# Fitting a minibinder to glutathione peroxidase

How does a small protein hold on to a surface where oily rings lie among charged side chains and exposed backbone? Covering a nonpolar group releases ordered water, but covering a polar one costs hydrogen bonds that need replacing. This site on a glutathione peroxidase from Pseudomonadota poses that problem for a 66-residue minibinder.

Target sequence: MSKMKTLIAGLLLSFSLTLAATANDNFHSFKLESLALEPMSFDQYKGKVVLLVNTASFCGFTPQYEGLQALYDEYKDKGLVVVGVPANNFNEQEPGSNKEIAEFCEKTYQVKFPMTDKMEVVGAKRHALYTWLASKLGEKSAPRWNFHKYLIGKDGEPVAYFSSRERPQGTKITKAIKSALAK

Starting binder: MSNDDDKFVLESYEYDKDGNAIVHARDAKDPSKTVTIKLPALAVEFMLKHGYPIKKVVGNGSIEDQ

Structure prediction before any mutation:
Amino acid sequence: MSKMKTLIAGLLLSFSLTLAATANDNFHSFKLESLALEPMSFDQYKGKVVLLVNTASFCGFTPQYEGLQALYDEYKDKGLVVVGVPANNFNEQEPGSNKEIAEFCEKTYQVKFPMTDKMEVVGAKRHALYTWLASKLGEKSAPRWNFHKYLIGKDGEPVAYFSSRERPQGTKITKAIKSALAK
Amino acid sequence: MSNDDDKFVLESYEYDKDGNAIVHARDAKDPSKTVTIKLPALAVEFMLKHGYPIKKVVGNGSIEDQ
Repeated sequence: MSKMKTLIAGLLLSFSLTLAATANDNFHSFKLESLALEPMSFDQYKGKVVLLVNTASFCGFTPQYEGLQALYDEYKDKGLVVVGVPANNFNEQEPGSNKEIAEFCEKTYQVKFPMTDKMEVVGAKRHALYTWLASKLGEKSAPRWNFHKYLIGKDGEPVAYFSSRERPQGTKITKAIKSALAK
Repeated sequence: MSNDDDKFVLESYEYDKDGNAIVHARDAKDPSKTVTIKLPALAVEFMLKHGYPIKKVVGNGSIEDQ
């Protein structure tokens, strides 16, 4: 004979884990355009160390293109990628079109590493990539001039930043690259 | 933004015997800080094409652009 009823079924709420992982919580989730305005998805850099550098054609630091290219040539078979980011934020030193920037880099410095579309790297309109970098490394890591550099590890986490005056083949940058490549 | 020691504004240029540009630059915030920078001639030609206010050093004396 049945007597009582009512089973309280229903754990209505399983998990209220606030797991809204942000869509851009990793370097590899970014999808940009190249200087030629072609798709440039950063998931291609999984397992690679990336040196990310904001650039300008009218800057006295443009000789750093030689050192950046030399790093790329030396370490690309070991897993380094150099990525250039043209930006006009600093004293309007990158006013040219994408075609003119590409021509300058190729003809003047024989640059062969990838370059993104021109973007803002500081200020209220900075690209989400640079907002994300600041969220990971703090606002003091933000670019203060042309040829500022970020180092991103194989797992897509930012590991260091370097001011414009740090030479690409200088001890600080080369030691950081070797350390990141070894992990 | 412009109080970093590595923020140089390019002021003037001249060519060396090999055809490279010797560029004279000044810190944007500290006029006592100056450097010279060797650039390819094509870099200065690109600046001039786009109206960057860099001035050719004239004469052999102490004449800076007026």

All structures here are computer models, and all binding effects are predicted from them, not measured. Each mutant is built from and compared with the running best, initially the starting binder.

## 1. Leu39 to Asn

Binder Leu39, on the third strand, rests against target Pro63. Can a polar side chain of similar size do its job?

Prediction: Binding is weaker, and no reliable pose emerges. Asparagine's amide is probably a poor partner for proline's nonpolar ring, so Leu39 stays.

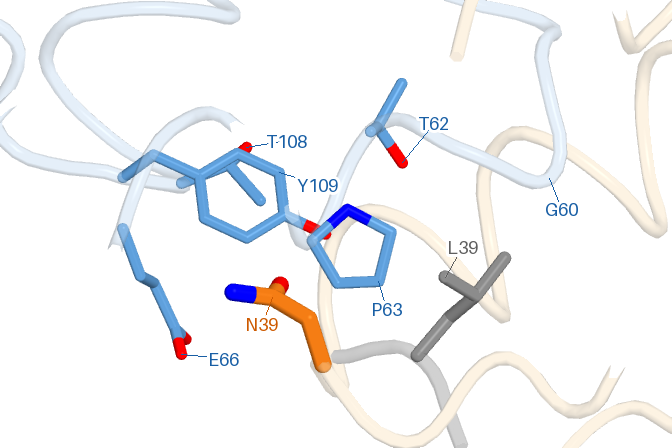
Leu39 to Asn near Pro63, with the old side chain gray, the new one orange and target residues blue, as in all close-ups. In every panel, a dashed line is a polar contact in that particular model; only those that persist from model to model count as bonds in the text.

## 2. Asp6 to Ser

Binder loop residue Asp6 touches target Phe61, Ser164 and Arg165, and hydrogen-bonds to the Ser164 backbone. What does a smaller, neutral residue do?

Prediction: Binding is essentially unchanged. Serine hydrogen-bonds to target Arg165, perhaps offsetting the lost contacts. The mutation is not kept.

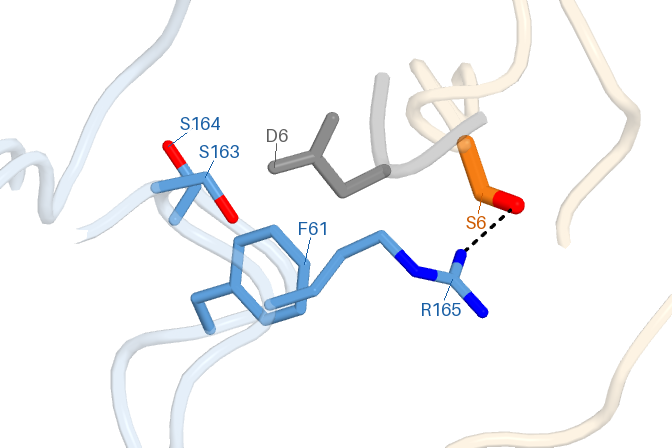
Asp6 to Ser beside target Phe61, Ser164 and Arg165.

## 3. Lys7 to Leu and Ala43 to Asn

Binder Lys7, in a loop, lies against target Trp145, while Ala43, in the helix, meets target Phe104. What happens when one becomes nonpolar and the other polar?

Prediction: The pair is computed to be unfavorable and is dropped. The model finds no dependable pose, and neither mutation can be blamed individually.

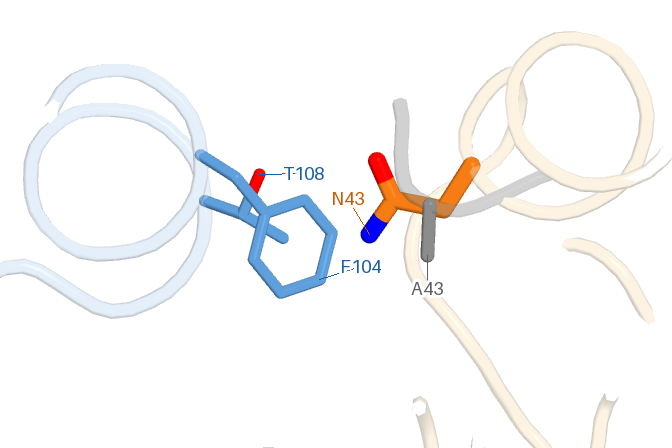
Ala43 to Asn near target Phe104 and Thr108.

## 4. His50 to Met

His50, on the binder's helix, touches target Phe58. How does a flexible, nonpolar chain compare with its ring?

Prediction: Binding is stronger, and this mutant becomes the running best. Met50 keeps Phe58 and reaches target Glu100, while binder Phe46 gains target Glu103 and Lys107, though some other contacts disappear. Methionine probably molds to Phe58 without burying polar nitrogens.

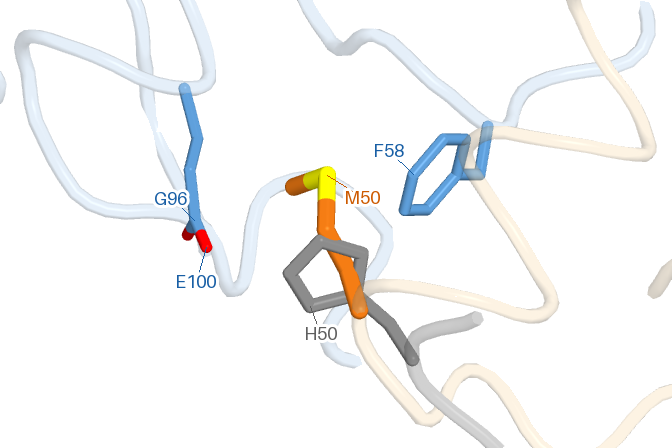
His50 to Met beside target Phe58 and Glu100.

## 5. Lys7 to Met

Besides touching target Trp145, binder Lys7 now hydrogen-bonds to the backbone of target Arg144, close to that residue's positive charge. What follows from making it neutral?

Prediction: The mutant is a better predicted binder and becomes the running best. Met7 lies against both residues. Relief of charge repulsion plausibly outweighs losing the hydrogen bond and binder Asp4's salt bridge to Arg144.

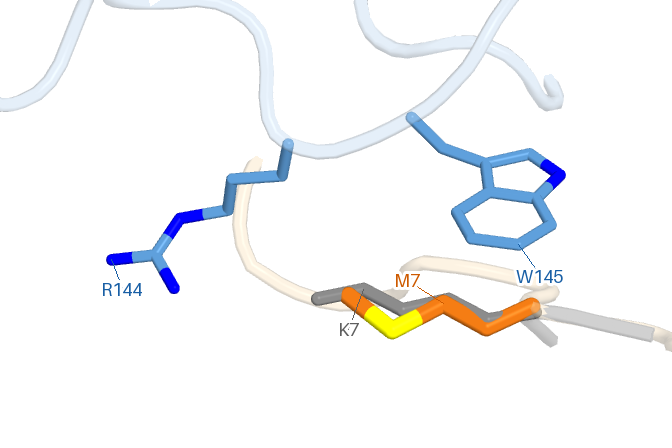
Lys7 to Met with target Arg144 and Trp145.

## 6. Asp5 to Gln

Binder loop residue Asp5 only grazes target Arg144 and Ser163. Does a longer, uncharged side chain matter here?

Prediction: Binding stays about level, so Asp5 remains. Gln5 finds no lasting partner, suggesting this position contributes little.

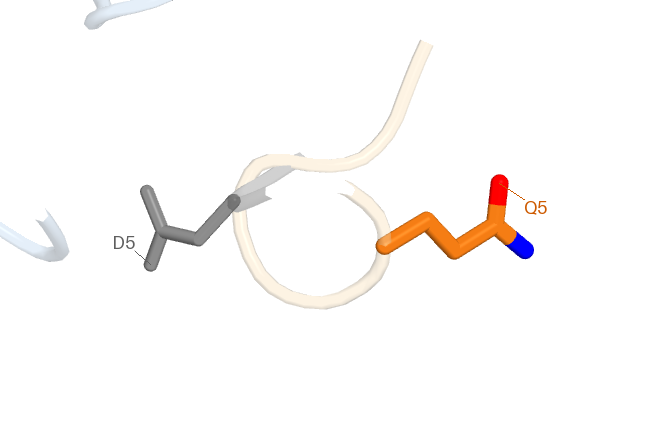
Asp5 to Gln, with no target residue near enough to draw.

## 7. Phe46 to Asp

Phe46, on the binder's helix, presses against target Glu103 and Phe104. What does a short acid do in its place?

Prediction: Binding is far weaker, with no trustworthy pose, and Phe46 stays. Aspartate removes a broad nonpolar surface and would likely put negative charge beside target glutamates.

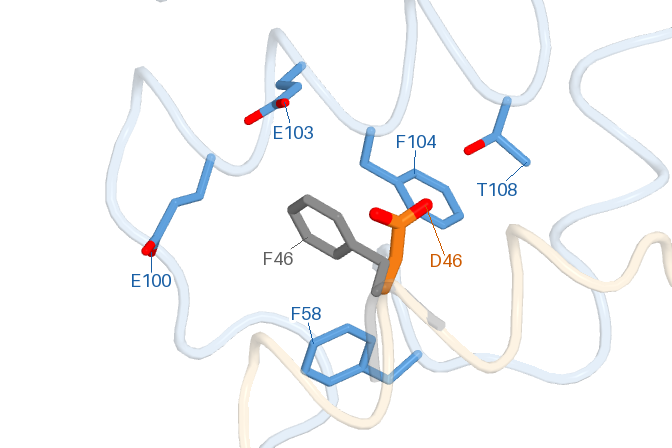
Phe46 to Asp near target Glu100, Glu103 and Phe104.

## 8. Phe46 to Asn

Asparagine has aspartate's shape without its charge. How does it fare in binder Phe46's place against target Glu103 and Phe104?

Prediction: This too is computed to be strongly unfavorable, yields no reliable pose and is discarded. Charge alone therefore seems insufficient to explain the aspartate result, since both mutants lose the ring.

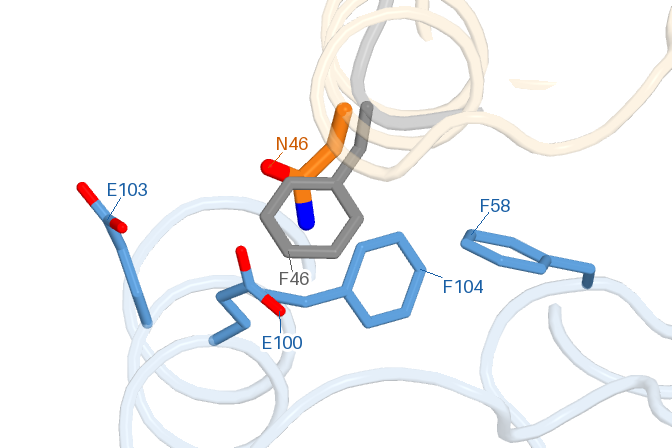
Phe46 to Asn near target Phe58, Glu103 and Phe104.

## 9. Tyr52 to His

Binder Tyr52, in the loop after the helix, leans on target Phe58. Will a smaller ring serve?

Prediction: Binding is weaker, so Tyr52 remains. His52 still touches Phe58, and the contacts alone don't explain the loss. Its more polar ring may suit that neighbor less well.

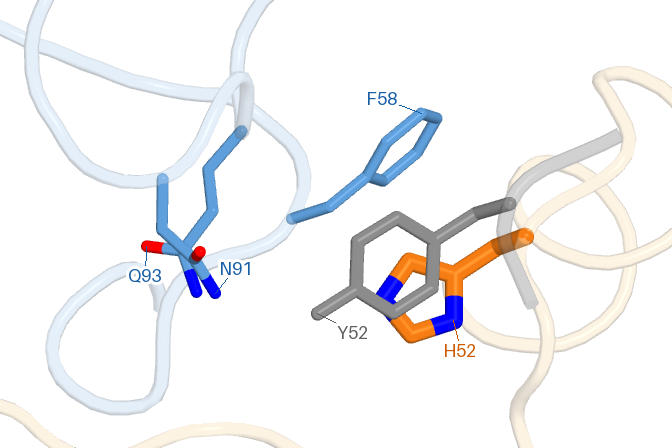
Tyr52 to His near target Phe58, Asn91 and Gln93.

## 10. Phe46 to Tyr

Binder Phe46 still sits against target Glu103 and Phe104. What does adding a hydroxyl do?

Prediction: The mutation is computed to be roughly neutral and is not kept. Tyr46 contacts target Ser57, Phe58, Glu100 and Phe104, and hydrogen-bonds to the Glu100 backbone. The ring apparently does the work, with the new bond perhaps just repaying the water it displaces.

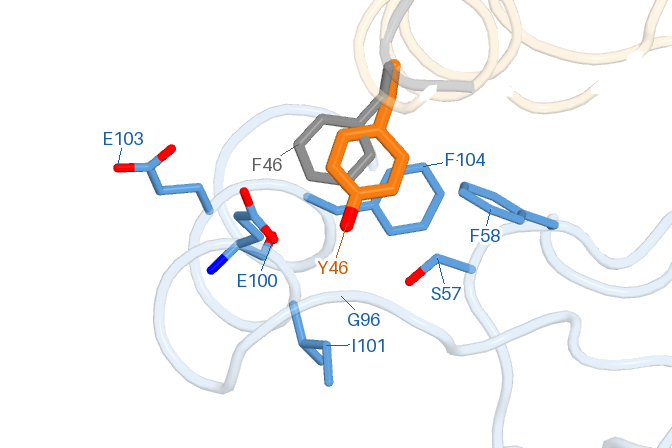
Phe46 to Tyr among target Ser57, Phe58, Glu100 and Phe104.

## 11. Leu39 to Trp

How does the largest aromatic side chain compare with binder Leu39 against target Pro63?

Prediction: The mutant is a poorer predicted binder and is set aside. Trp39 trades Pro63 for target Thr62, Phe104 and a hydrogen bond to Tyr109. Binder Pro40 loses Tyr109 and binder Ala43 loses Phe104, suggesting the bulky ring displaces its neighbors.

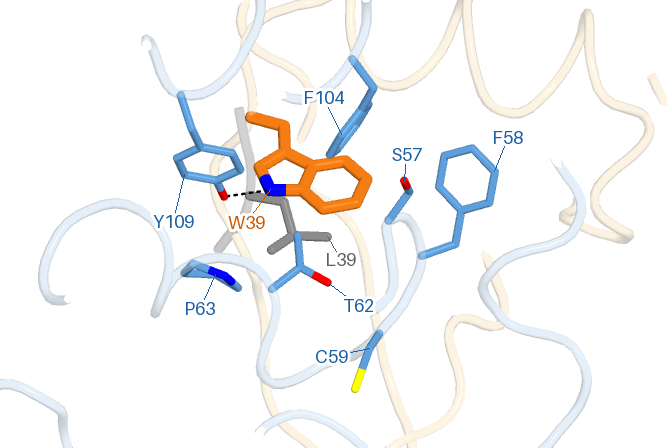
Leu39 to Trp near target Thr62, Pro63, Phe104 and Tyr109.

## 12. Ala43 to Pro

Binder Ala43 faces target Phe104 from early in the helix. What does proline do there?

Prediction: Binding is much weaker, no dependable pose appears, and Ala43 stays. Proline's ring may distort the helix or crowd a spot sized for a methyl group.

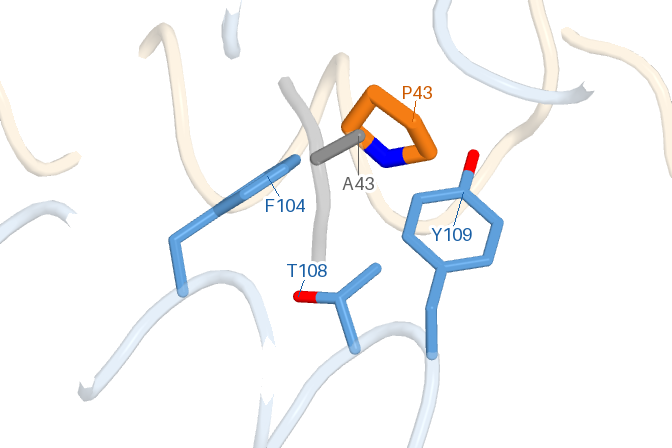
Ala43 to Pro near target Phe104, Thr108 and Tyr109.

## 13. Pro40 to Arg

Binder Pro40, just before the helix, touches target Thr108 and Tyr109. How does a long, positive side chain compare?

Prediction: Binding is weaker, so Pro40 remains. Arg40 keeps both contacts, adding a salt bridge to target Glu66 and a hydrogen bond to the Thr108 backbone. These gains don't explain the outcome, but proline's rigidity may be worth more.

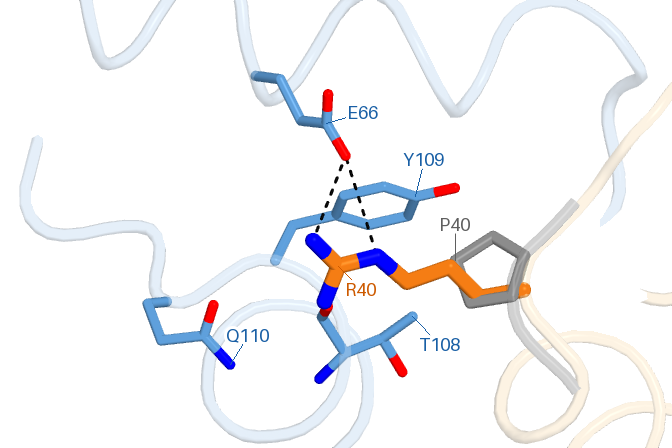
Pro40 to Arg with target Glu66, Thr108 and Tyr109.

## 14. Tyr52 to Phe and Lys55 to Pro

Binder Tyr52 touches target Phe58, while Lys55, also in a loop, has no lasting target contact. What comes of removing a hydroxyl and stiffening the loop together?

Prediction: The pair is computed to be favorable and joins the running best. The pose shifts, with Phe52 touching target Phe58 and Gln93, and Pro55 still making no steady contact. Binder Phe8 gains target Phe61, and binder Asp27 forms a salt bridge with target Arg165. Either mutation, or both, could be responsible.

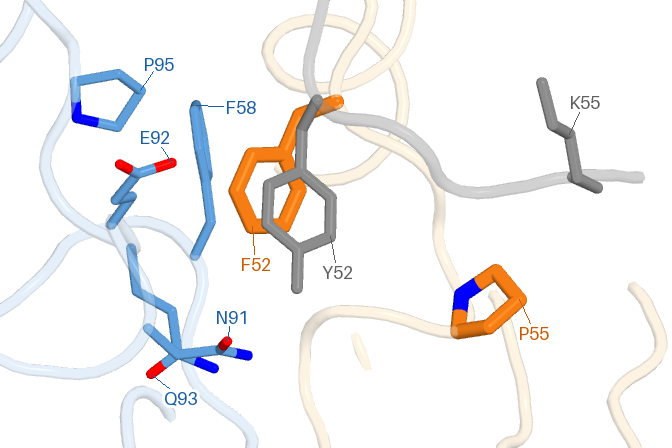
Tyr52 to Phe and Lys55 to Pro, with target Phe58, Gln93 and Pro95.

## 15. Phe46 to Asn

In the shifted pose, binder Phe46 touches target Phe58, Glu103 and Phe104. How does asparagine fare in this setting?

Prediction: Binding is again far weaker, without a reliable pose. Phe46 stays, its ring apparently needed in either arrangement.

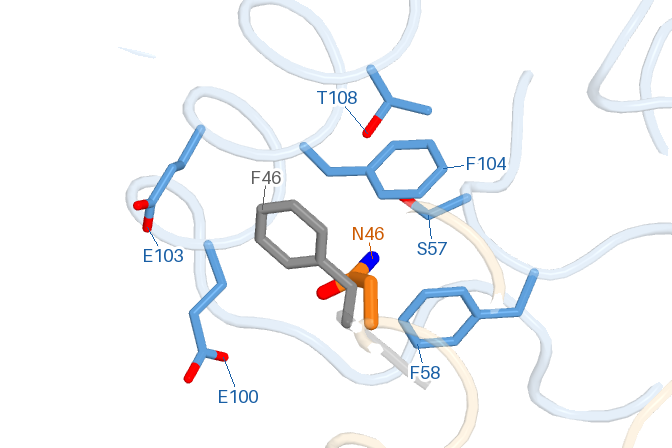
Phe46 to Asn near target Phe58, Glu103 and Phe104.

## 16. Phe46 to Lys

Binder Phe46 has target Glu103 beside it, as well as Phe58 and Phe104. Would a positive charge suit that setting?

Prediction: The mutant is a poorer predicted binder and is dropped. Lys46 touches only Phe104 and forms no salt bridge. Its hydrocarbon stem may partly replace the ring, which would explain a milder loss than with asparagine.

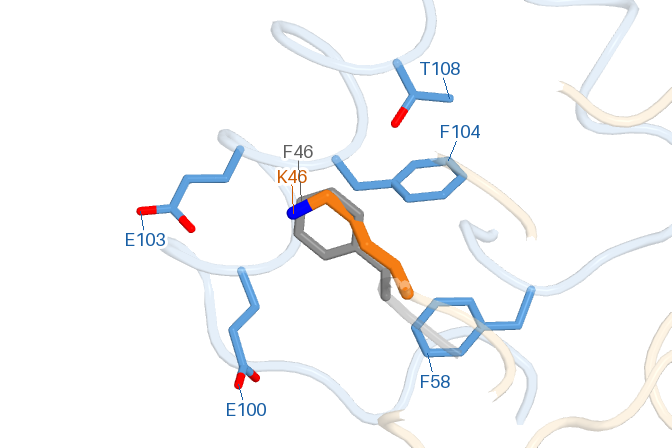
Phe46 to Lys near target Glu100, Glu103 and Phe104.

## 17. Leu39 to Tyr

Since the shift, binder Leu39 has lost target Pro63 and only brushes target Cys59. What does tyrosine do here?

Prediction: Binding is stronger, making this the running best. Tyr39 regains Pro63 and hydrogen-bonds to the Cys59 backbone, while binder Ile37 also reaches Pro63. Tyrosine seems to offer nonpolar surface that asparagine lacks, without tryptophan's bulk, though those were tried before the shift.

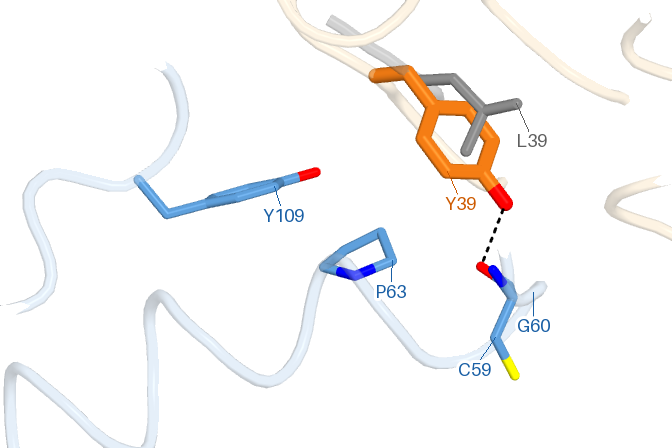
Leu39 to Tyr with target Cys59, Gly60 and Pro63.

## 18. Asp6 to Tyr

Binder Asp6 now has no steady target partner. Does an aromatic ring make a difference?

Prediction: Binding is about the same, so Asp6 stays. Tyr6 touches target Arg144, Trp145 and Arg165, but ordering a loose loop may cancel the benefit.

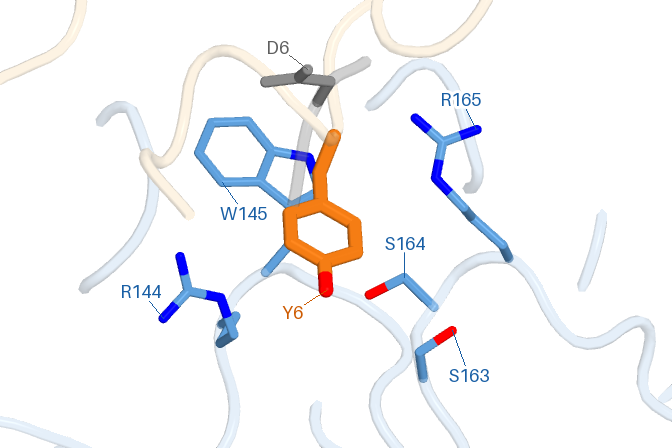
Asp6 to Tyr near target Arg144, Trp145 and Arg165.

## What this target wants

The overall best is mutant 17, which carries Met7, Tyr39, Met50, Phe52 and Pro55. Its modelled interface is confident, and its predicted binding is far stronger than the starting binder's.

Final binder: MSNDDDMFVLESYEYDKDGNAIVHARDAKDPSKTVTIKYPALAVEFMLKMGFPIPKVVGNGSIEDQ

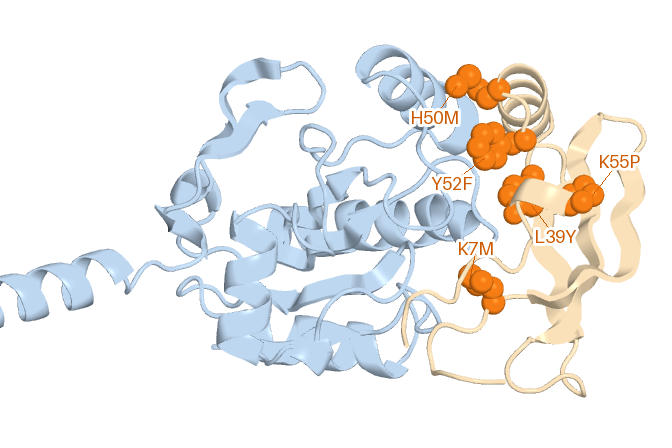
The final complex, with the target pale blue, the binder pale orange and mutated side chains as orange spheres.

The predictions favor nonpolar cover for target Phe58 and Phe104. Binder position 46 wants phenylalanine or tyrosine, with alanine at 43 beside Phe104. Binder Met47, Met50 and Phe52 gather around Phe58, although Phe52 was tested only alongside Pro55.

Toward the edges, they favor tyrosine at binder position 39, joining target Pro63 and the Cys59 backbone, proline at 40 against target Tyr109, and neutral methionine at 7 against target Trp145. Binder positions 5 and 6 seem indifferent to the mutations tried.

They disfavor aspartate, asparagine or lysine at binder position 46, proline at 43, histidine at 50 or 52, and asparagine or tryptophan at 39. A new polar bond, like the salt bridge of binder Arg40, is no reason by itself to keep a mutation.